Q: What surface does this nanobody cover on its target, stage 0 sporulation protein F from Bacilli?

The target sequence: MKRLLIVDDQQGIRLLLNEVLKKEGYITYLAANGSEALKYADEQEMDCVLLDMKIPGMDGIEILRRLKKKFPKLPVFMMTAYGELDVVQEALELGAIRYFTKPFDIFEVRDEVNKALQV

The starting binder: DVQLVESGGGLVQAGGSLRLSCAASGFTVDDYIMSWGRQAPGKGREWVSGILPESDWAAYASSVKGRFTISRDNAKNTLYLQMNNLKPEDTALYYCARDSEKFMIGEEYWGQGTQVTVSS

The predicted pose of the binder on its target:
Amino acid sequence: MKRLLIVDDQQGIRLLLNEVLKKEGYITYLAANGSEALKYADEQEMDCVLLDMKIPGMDGIEILRRLKKKFPKLPVFMMTAYGELDVVQEALELGAIRYFTKPFDIFEVRDEVNKALQV
Amino acid sequence: DVQLVESGGGLVQAGGSLRLSCAASGFTVDDYIMSWGRQAPGKGREWVSGILPESDWAAYASSVKGRFTISRDNAKNTLYLQMNNLKPEDTALYYCARDSEKFMIGEEYWGQGTQVTVSS
């Protein structure tokens, strides 16, 4: 069974993504901030991360940098409220698979996670 | 024009029940992610529940799970929140919301709200 980490401070996005991804058979971990996210990643071997760019307390790019330093092969998808080219390019250079600009299609995110994890 | 009109709030004793309604116009509720949120005095807005389009897949905040049920009636184009076993901490102004486009999440349009007051 694959483990997904969902990091988003917006409770509705976090919980609705959780509902969709649990129905696909994933074990999900929910973090509202960067400290929780890094703690889950240290405690459990994650197979994929959905990471919000805007998280209180810690920049999503910094979280991505730390995750990729420790787990270079860990797939990370970024979620952003703004499609700013510079921030997106930095995320991709750090190794994010791709990004989704809010508002995003929740079923498209499901389908892309399935593709990345070959399920 | 998109409009969301909440109703069904009121004063209720702890342990009681209420059903909130959100009458929608200008769009079809079954096509969108629909949500309920609430705002208690002195607090920020709290997301309460959401329901996915074309399904009965729903999610709930931990504070209300098992007590509240979100649903919709497509014939009346109306979203509902059935609230059971109400507690004083459920006292708040309750809002319904629609996201910006079908199947999309991340940009919500909110109604004006209906007040729920739970007495001990």

A: It covers a largely hydrophobic patch: a target helix running through Gln11, Leu15, Leu16, Val20 and Lys23, and a neighbouring stretch from Pro103 to Phe107. The binder's framework Trp47 and CDR2 lie on the helix, while CDR3 forms backbone hydrogen bonds with target Phe104 and Ile106. Numbering is sequential along each chain, without an antibody scheme. All structures and binding outcomes here are computed predictions, not assay measurements.

Q: Taking that binder as the parent sequence, do glutamate in place of Met104 and serine in place of Gly106 cost any binding?

A: Yes, predicted binding drops. Met104 rests against target Pro103, Phe104 and Asp105, and Gly106 grazes target Ile13 and Pro103. The variant has no reliable pose. Glutamate might repel Asp105, but neither mutation is isolated.

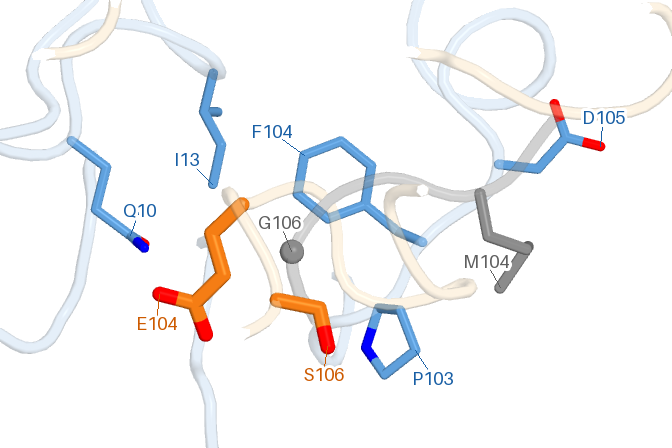
Glutamate in place of Met104 and serine in place of Gly106, overlaid on the parent pose near target Ile13 and Pro103 to Asp105, with old side chains gray, new ones orange and target residues blue. Here and below, any dashes link polar atoms that lie close in one sampled model; the text counts only contacts that most of the models share.

Q: How does binding shift with lysine in place of Ser100 and tryptophan in place of Ile105?

A: It shifts downward in the prediction. Ser100 only brushes the target, whereas Ile105 sits among target Ile13, Leu16 and Phe104. The variant cannot be placed confidently; tryptophan may be too bulky there.

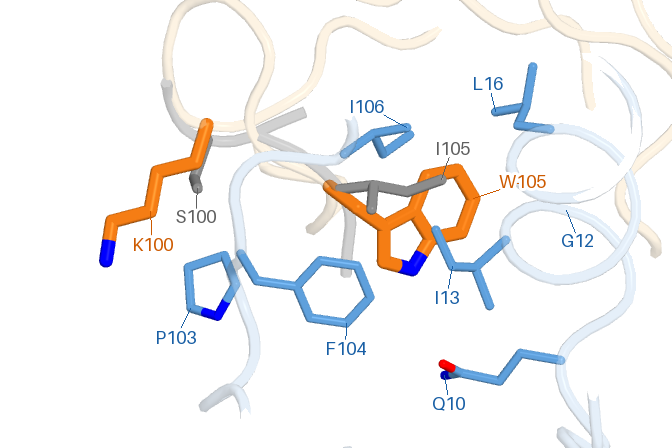
Tryptophan in place of Ile105 and lysine in place of Ser100, with target Ile13, Leu16, Pro103 and Phe104.

Q: Is binding predicted to strengthen with tyrosine in place of both Phe103 and Gly106, plus aspartate in place of Glu107?

A: No, it appears weaker. In the parent sequence, Phe103 meets target Phe107, and Gly106 and Glu107 lie by target Pro103. With three mutations and an uncertain pose, the cause stays open.

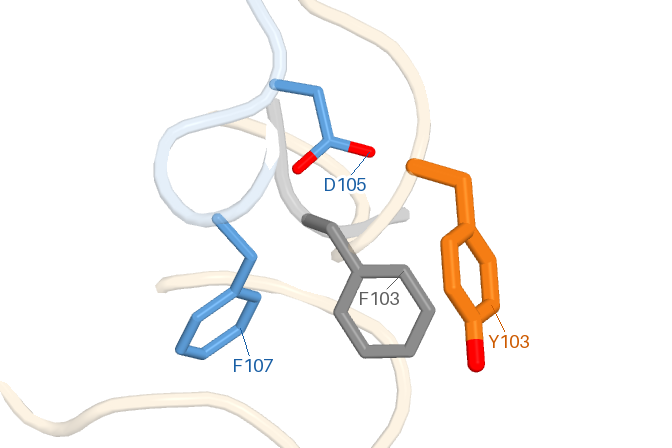
Tyrosine in place of Phe103, overlaid on the parent pose beside target Asp105 and Phe107.

Q: Can tyrosine in place of Ile105 out-bind the parent sequence?

A: No, it is predicted to fall short, and no dependable pose emerges. An aromatic ring probably crowds the space isoleucine fills between target Ile13, Leu16 and Phe104.

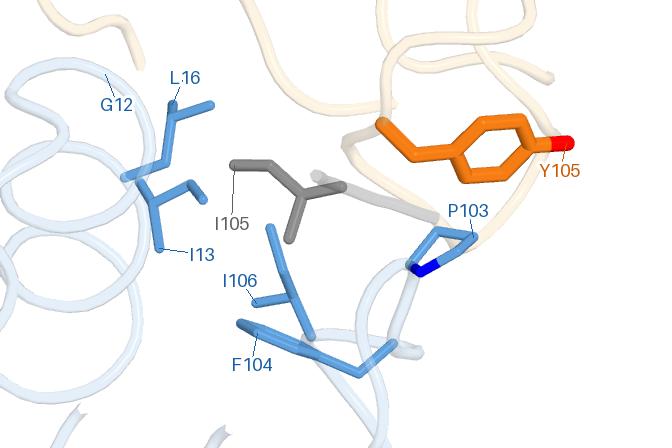
Tyrosine in place of Ile105, with target Ile13, Leu16 and Phe104.

Q: Does valine in place of Ile105 cost anything?

A: Yes, modelled binding weakens, and the pose becomes uncertain. Valine is one carbon shorter, so this parent sequence may depend on isoleucine's reach into the hydrophobic patch.

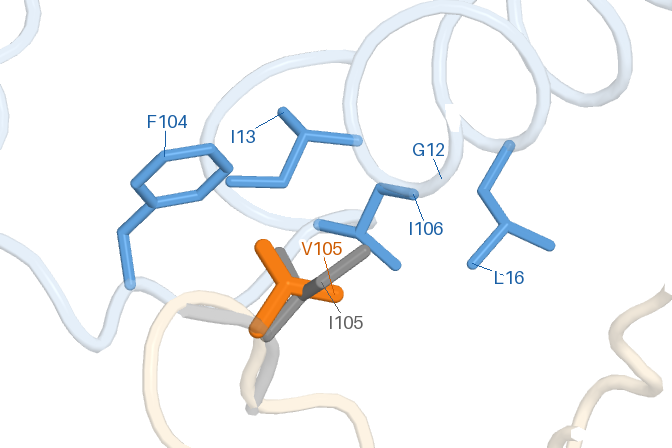
Valine in place of Ile105, with target Ile13, Leu16 and Phe104.

Q: Which way, if any, does serine in place of Ala59 move binding?

A: Downward, by prediction. This CDR2 alanine nestles against target Leu15 and Leu16. The variant lacks a trustworthy pose, but a hydroxyl plausibly suits two leucines poorly.

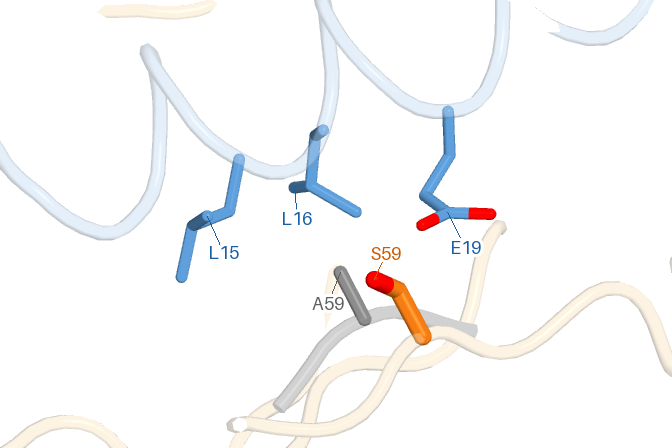
Serine in place of Ala59, with target Leu15, Leu16 and Glu19.

Q: Is isoleucine in place of Ser100 predicted to bind more strongly?

A: No, it appears to bind more weakly. Serine only skims target Pro103 and the variant's placement is unclear, so contacts do not explain this trial.

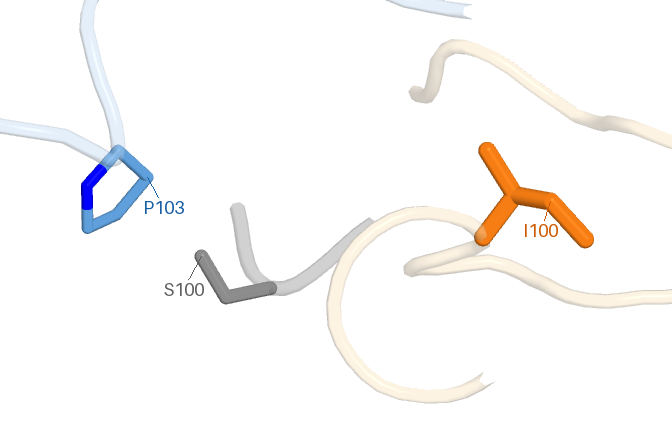
Isoleucine in place of Ser100, overlaid on the parent pose near target Pro103.

Q: Can glutamate in place of Leu52 beat the parent sequence?

A: No, its computed binding falls short. Leu52, in CDR2, leans on target Leu16. No convincing pose remains, perhaps because burying a charge there is costly.

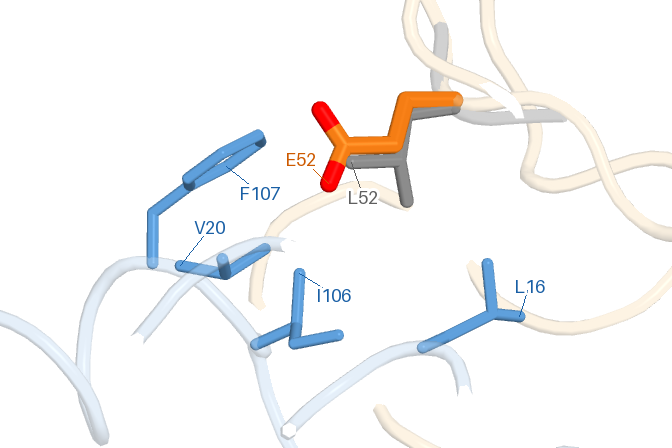
Glutamate in place of Leu52, overlaid on the parent pose near target Leu16, Val20, Ile106 and Phe107.

Q: Is there a cost to isoleucine in place of Trp57 with lysine in place of Ser100?

A: No, predicted binding gains greatly, and this becomes the parent sequence. Trp57 in CDR2 covers target Val20 and Lys23; isoleucine instead meets Glu19 and Lys23, and binder Leu52 now reaches target Phe107. Lys100 makes no consistent contact. The smaller residue at 57 may let CDR2 settle better, though the credit cannot be divided.

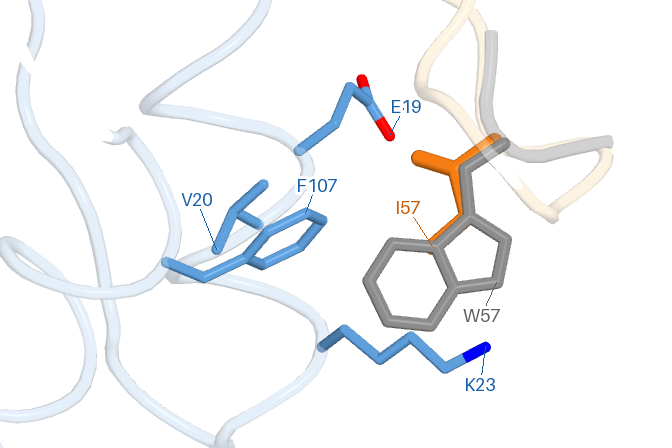
Isoleucine in place of Trp57, with target Glu19, Val20, Lys23 and Phe107.

Q: How does binding respond to methionine in place of Glu107?

A: It is predicted to decline. Glutamate lies against target Pro103, while methionine finds no lasting contact, which may loosen this end of CDR3.

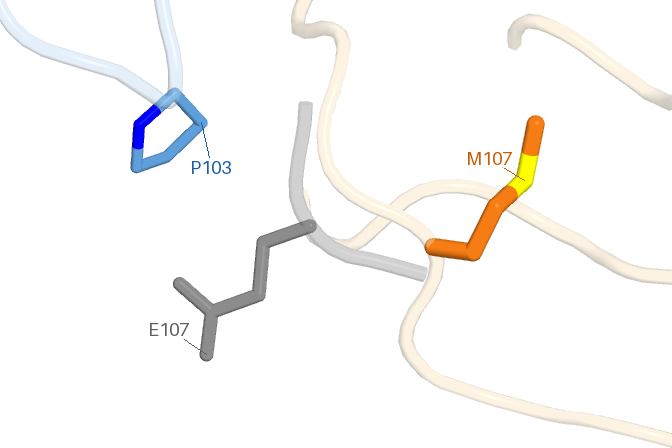
Methionine in place of Glu107, with target Pro103.

Q: Is stronger binding expected from valine in place of Ile33 and threonine in place of Ile105?

A: No, it appears comparable, so the parent sequence stays. Position 33, in CDR1, remains marginal. Threonine touches target Pro103 but gives up isoleucine's hydrophobic contacts and backbone hydrogen bond. Binder Phe103 loses its hold on target Ile106 and Phe107, and Trp47 loses target Leu16, while Ile57 gains target Val20. These contacts do not explain the tie.

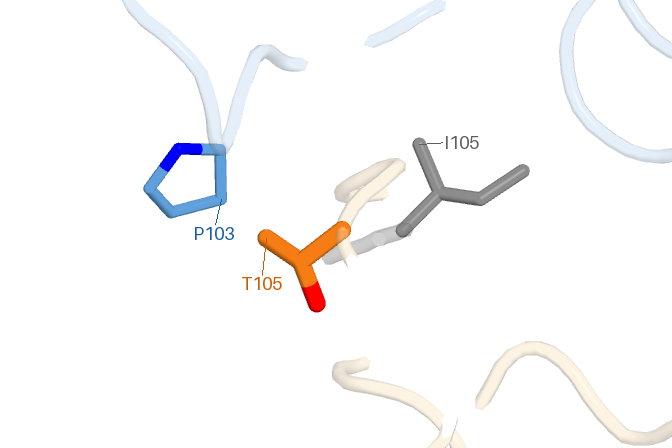
Threonine in place of Ile105 near target Pro103, with the parent binder overlaid on the new pose.

Q: Can tyrosine in place of Phe103, alone, out-bind the parent sequence?

A: Yes, it is predicted to, and it is carried forward. Either ring lies against target Phe107, with the backbone bonded to target Ile106, although binder Leu52 now loses Phe107. The contacts offer no clear reason for the gain.

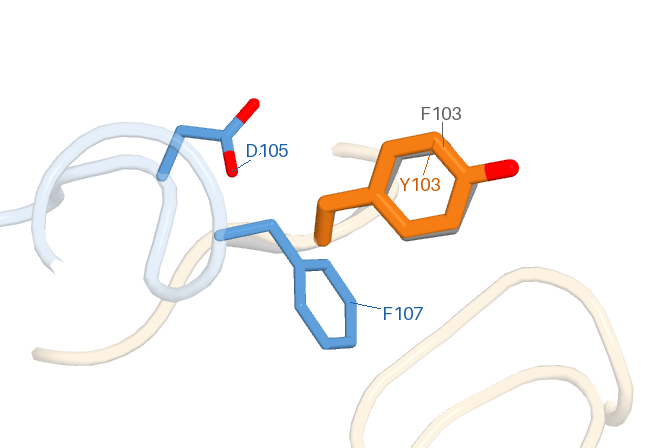
Tyrosine in place of Phe103, with target Asp105 and Phe107.

Q: Do we lose anything with serine in place of Ile57, phenylalanine in place of Met104 and leucine in place of Ile105?

A: Yes, computed binding falls. Both CDR3 positions keep their partners. Serine trades packing against target Glu19 and Lys23 for a hydrogen bond to Lys23, and binder Ser62 adds a backbone hydrogen bond to target Gln11. Those bonds may not repay the lost packing, but altered CDR3 shapes could also matter.

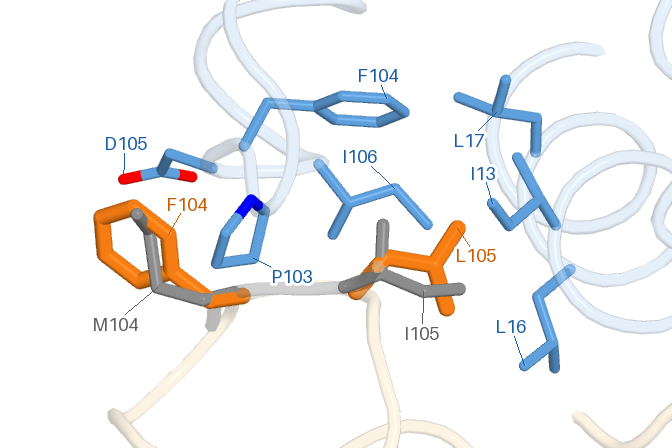
Leucine in place of Ile105 and phenylalanine in place of Met104, with target Ile13, Leu16 and Pro103 to Ile106.

Q: How does binding shift with valine in place of Ile33, phenylalanine in place of Tyr103 and threonine in place of Met104?

A: Upward, in the prediction, giving a new parent sequence. Val33 leaves target Ile106, Phe103 keeps tyrosine's contacts, and Thr104 holds target Pro103 and Phe104 while releasing Asp105. Binder Leu52 gains target Ile106 and Phe107, and Ile105 also reaches Ile106. Smaller side chains may let their neighbours close in, though no single mutation can claim the gain.

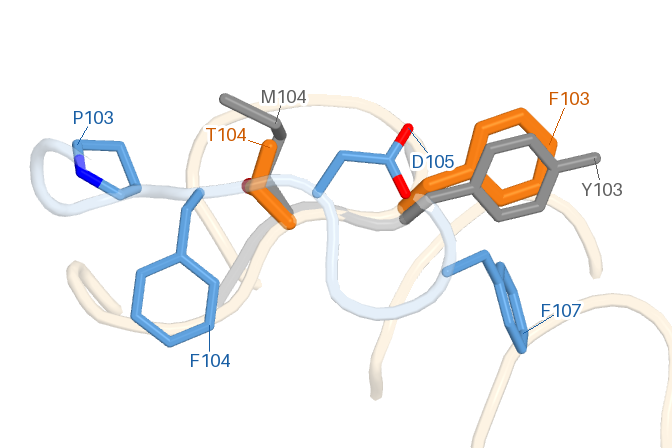
Phenylalanine in place of Tyr103 and threonine in place of Met104, with target Pro103, Phe104, Asp105 and Phe107.

Q: Are glutamate in place of Pro53 and proline in place of Gly106 predicted to strengthen binding?

A: No, it appears far weaker. Pro53 in CDR2 contacts target Phe107, and Gly106 skirts target Ile13 and Pro103. No reliable pose results; a charge beside the ring or a constrained CDR3 backbone could be responsible.

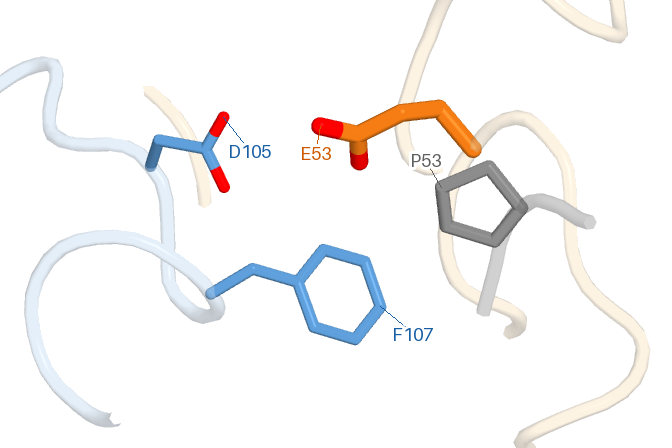
Glutamate in place of Pro53, with target Asp105 and Phe107.

Q: Can tryptophan in place of Asp99 outdo the parent sequence?

A: No, predicted binding falls far short. Aspartate hardly reaches target Pro103, while tryptophan presses against target Leu16. That added contact does not explain the loss; the bulk may disturb CDR3's shape.

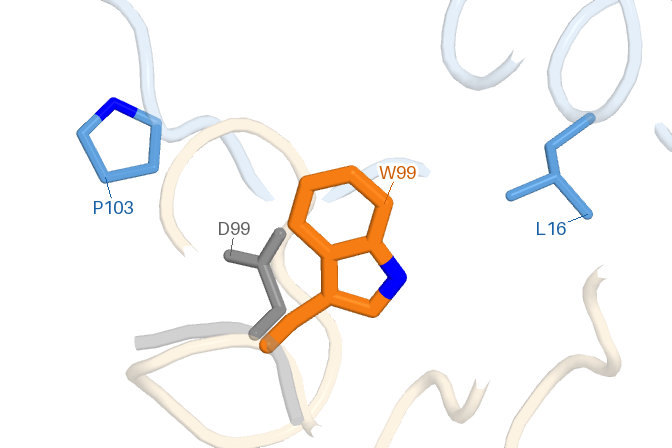
Tryptophan in place of Asp99, with target Leu16 and Pro103.

Q: Do lysine in place of Leu52 and tyrosine in place of Ile105 cost binding?

A: Yes, the predicted loss is large. Together, the original residues cover target Ile13, Leu16, Val20, Phe104, Ile106 and Phe107. The variant has no credible pose, plausibly because it brings both charge and bulk into this hydrophobic centre.

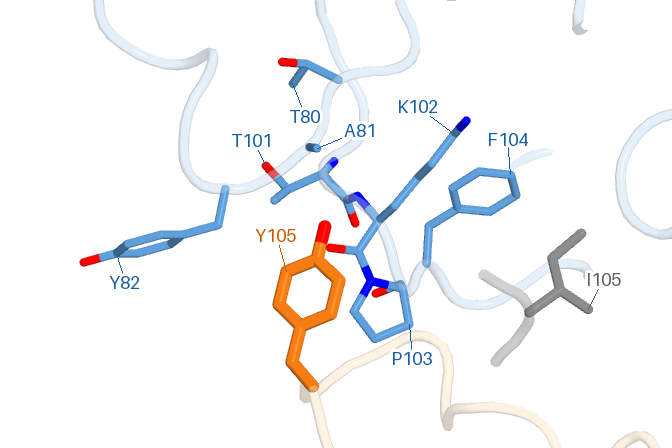
Tyrosine in place of Ile105, overlaid on the parent pose, with target Tyr82, Lys102, Pro103 and Phe104.

Q: What happens to binding with glutamate in place of Phe103?

A: It shifts sharply downward in the model. The backbone bond to target Ile106 survives, but packing against Phe107 disappears, and the new carboxylate sits near target Asp105, probably repelling it. Binder Leu52 also loses target Val20, and Lys100 loses a contact with target Pro103.

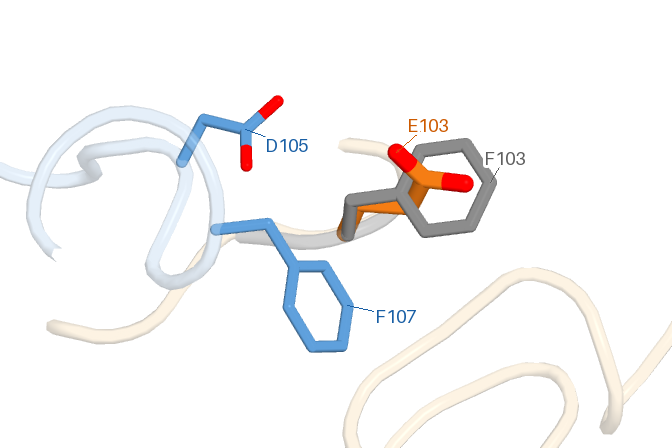
Glutamate in place of Phe103, with target Asp105 and Phe107.

Q: Is phenylalanine in place of Leu52 predicted to bind more strongly?

A: No, it appears much weaker. The ring keeps leucine's partners, target Leu16, Val20, Ile106 and Phe107, and binder Trp47 gains a backbone hydrogen bond to target Gln11. However, Pro53 loses target Phe107 and Ile57 loses target Glu19, suggesting that the larger side chain displaces its CDR2 neighbours.

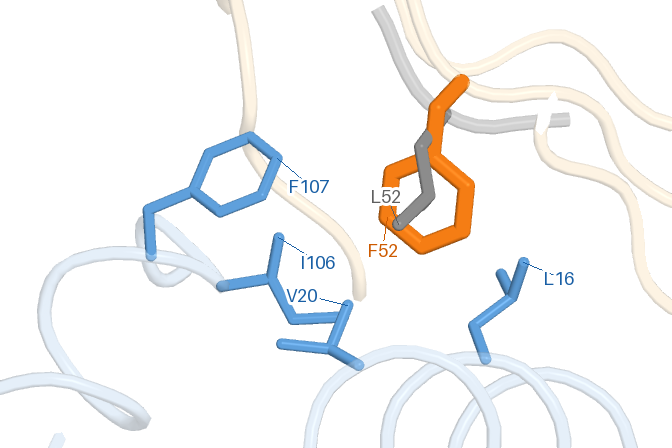
Phenylalanine in place of Leu52, with target Leu16, Val20, Ile106 and Phe107.

Q: Which design comes out best?

A: The one with valine in place of Ile33, isoleucine in place of Trp57, lysine in place of Ser100 and threonine in place of Met104. It is predicted to bind far better than the start, with a confidently modelled interface.

Its sequence: DVQLVESGGGLVQAGGSLRLSCAASGFTVDDYVMSWGRQAPGKGREWVSGILPESDIAAYASSVKGRFTISRDNAKNTLYLQMNNLKPEDTALYYCARDKEKFTIGEEYWGQGTQVTVSS

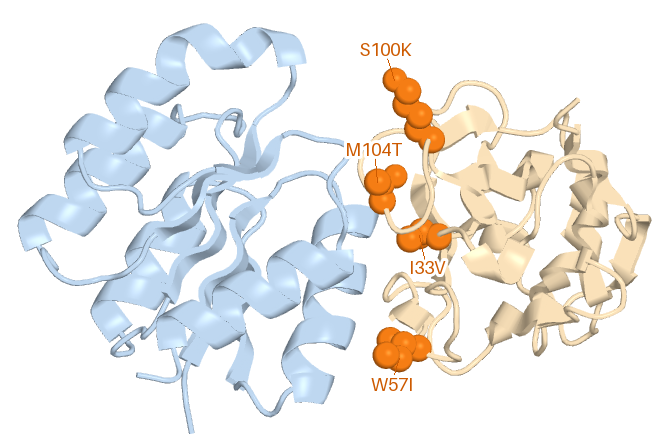
The whole final complex, with the target pale blue, the binder pale orange and side chains that differ from the start as orange spheres.

Q: What does this target want from a binder?

A: The predictions favor closely fitted hydrophobic side chains. Binder Trp47 and Ala59 cover target Leu15 and Leu16, while Leu52 and Ile105 bridge the helix and the stretch around target Ile106. Pro53 and an aromatic residue at binder position 103 meet target Phe107; tyrosine beats phenylalanine in the one direct comparison. Binder positions 103 and 105 supply the backbone hydrogen bonds, and Glu107 is worth keeping beside target Pro103. The smaller Val33, Ile57 and Thr104, along with Lys100, are supported only in combinations.

The predictions disfavor glutamate at binder position 52 or 103, serine at 59, isoleucine at 100, valine at 105, and aromatic bulk at 52, 99 or 105. On this surface, fit appears to matter more than added hydrophobic size.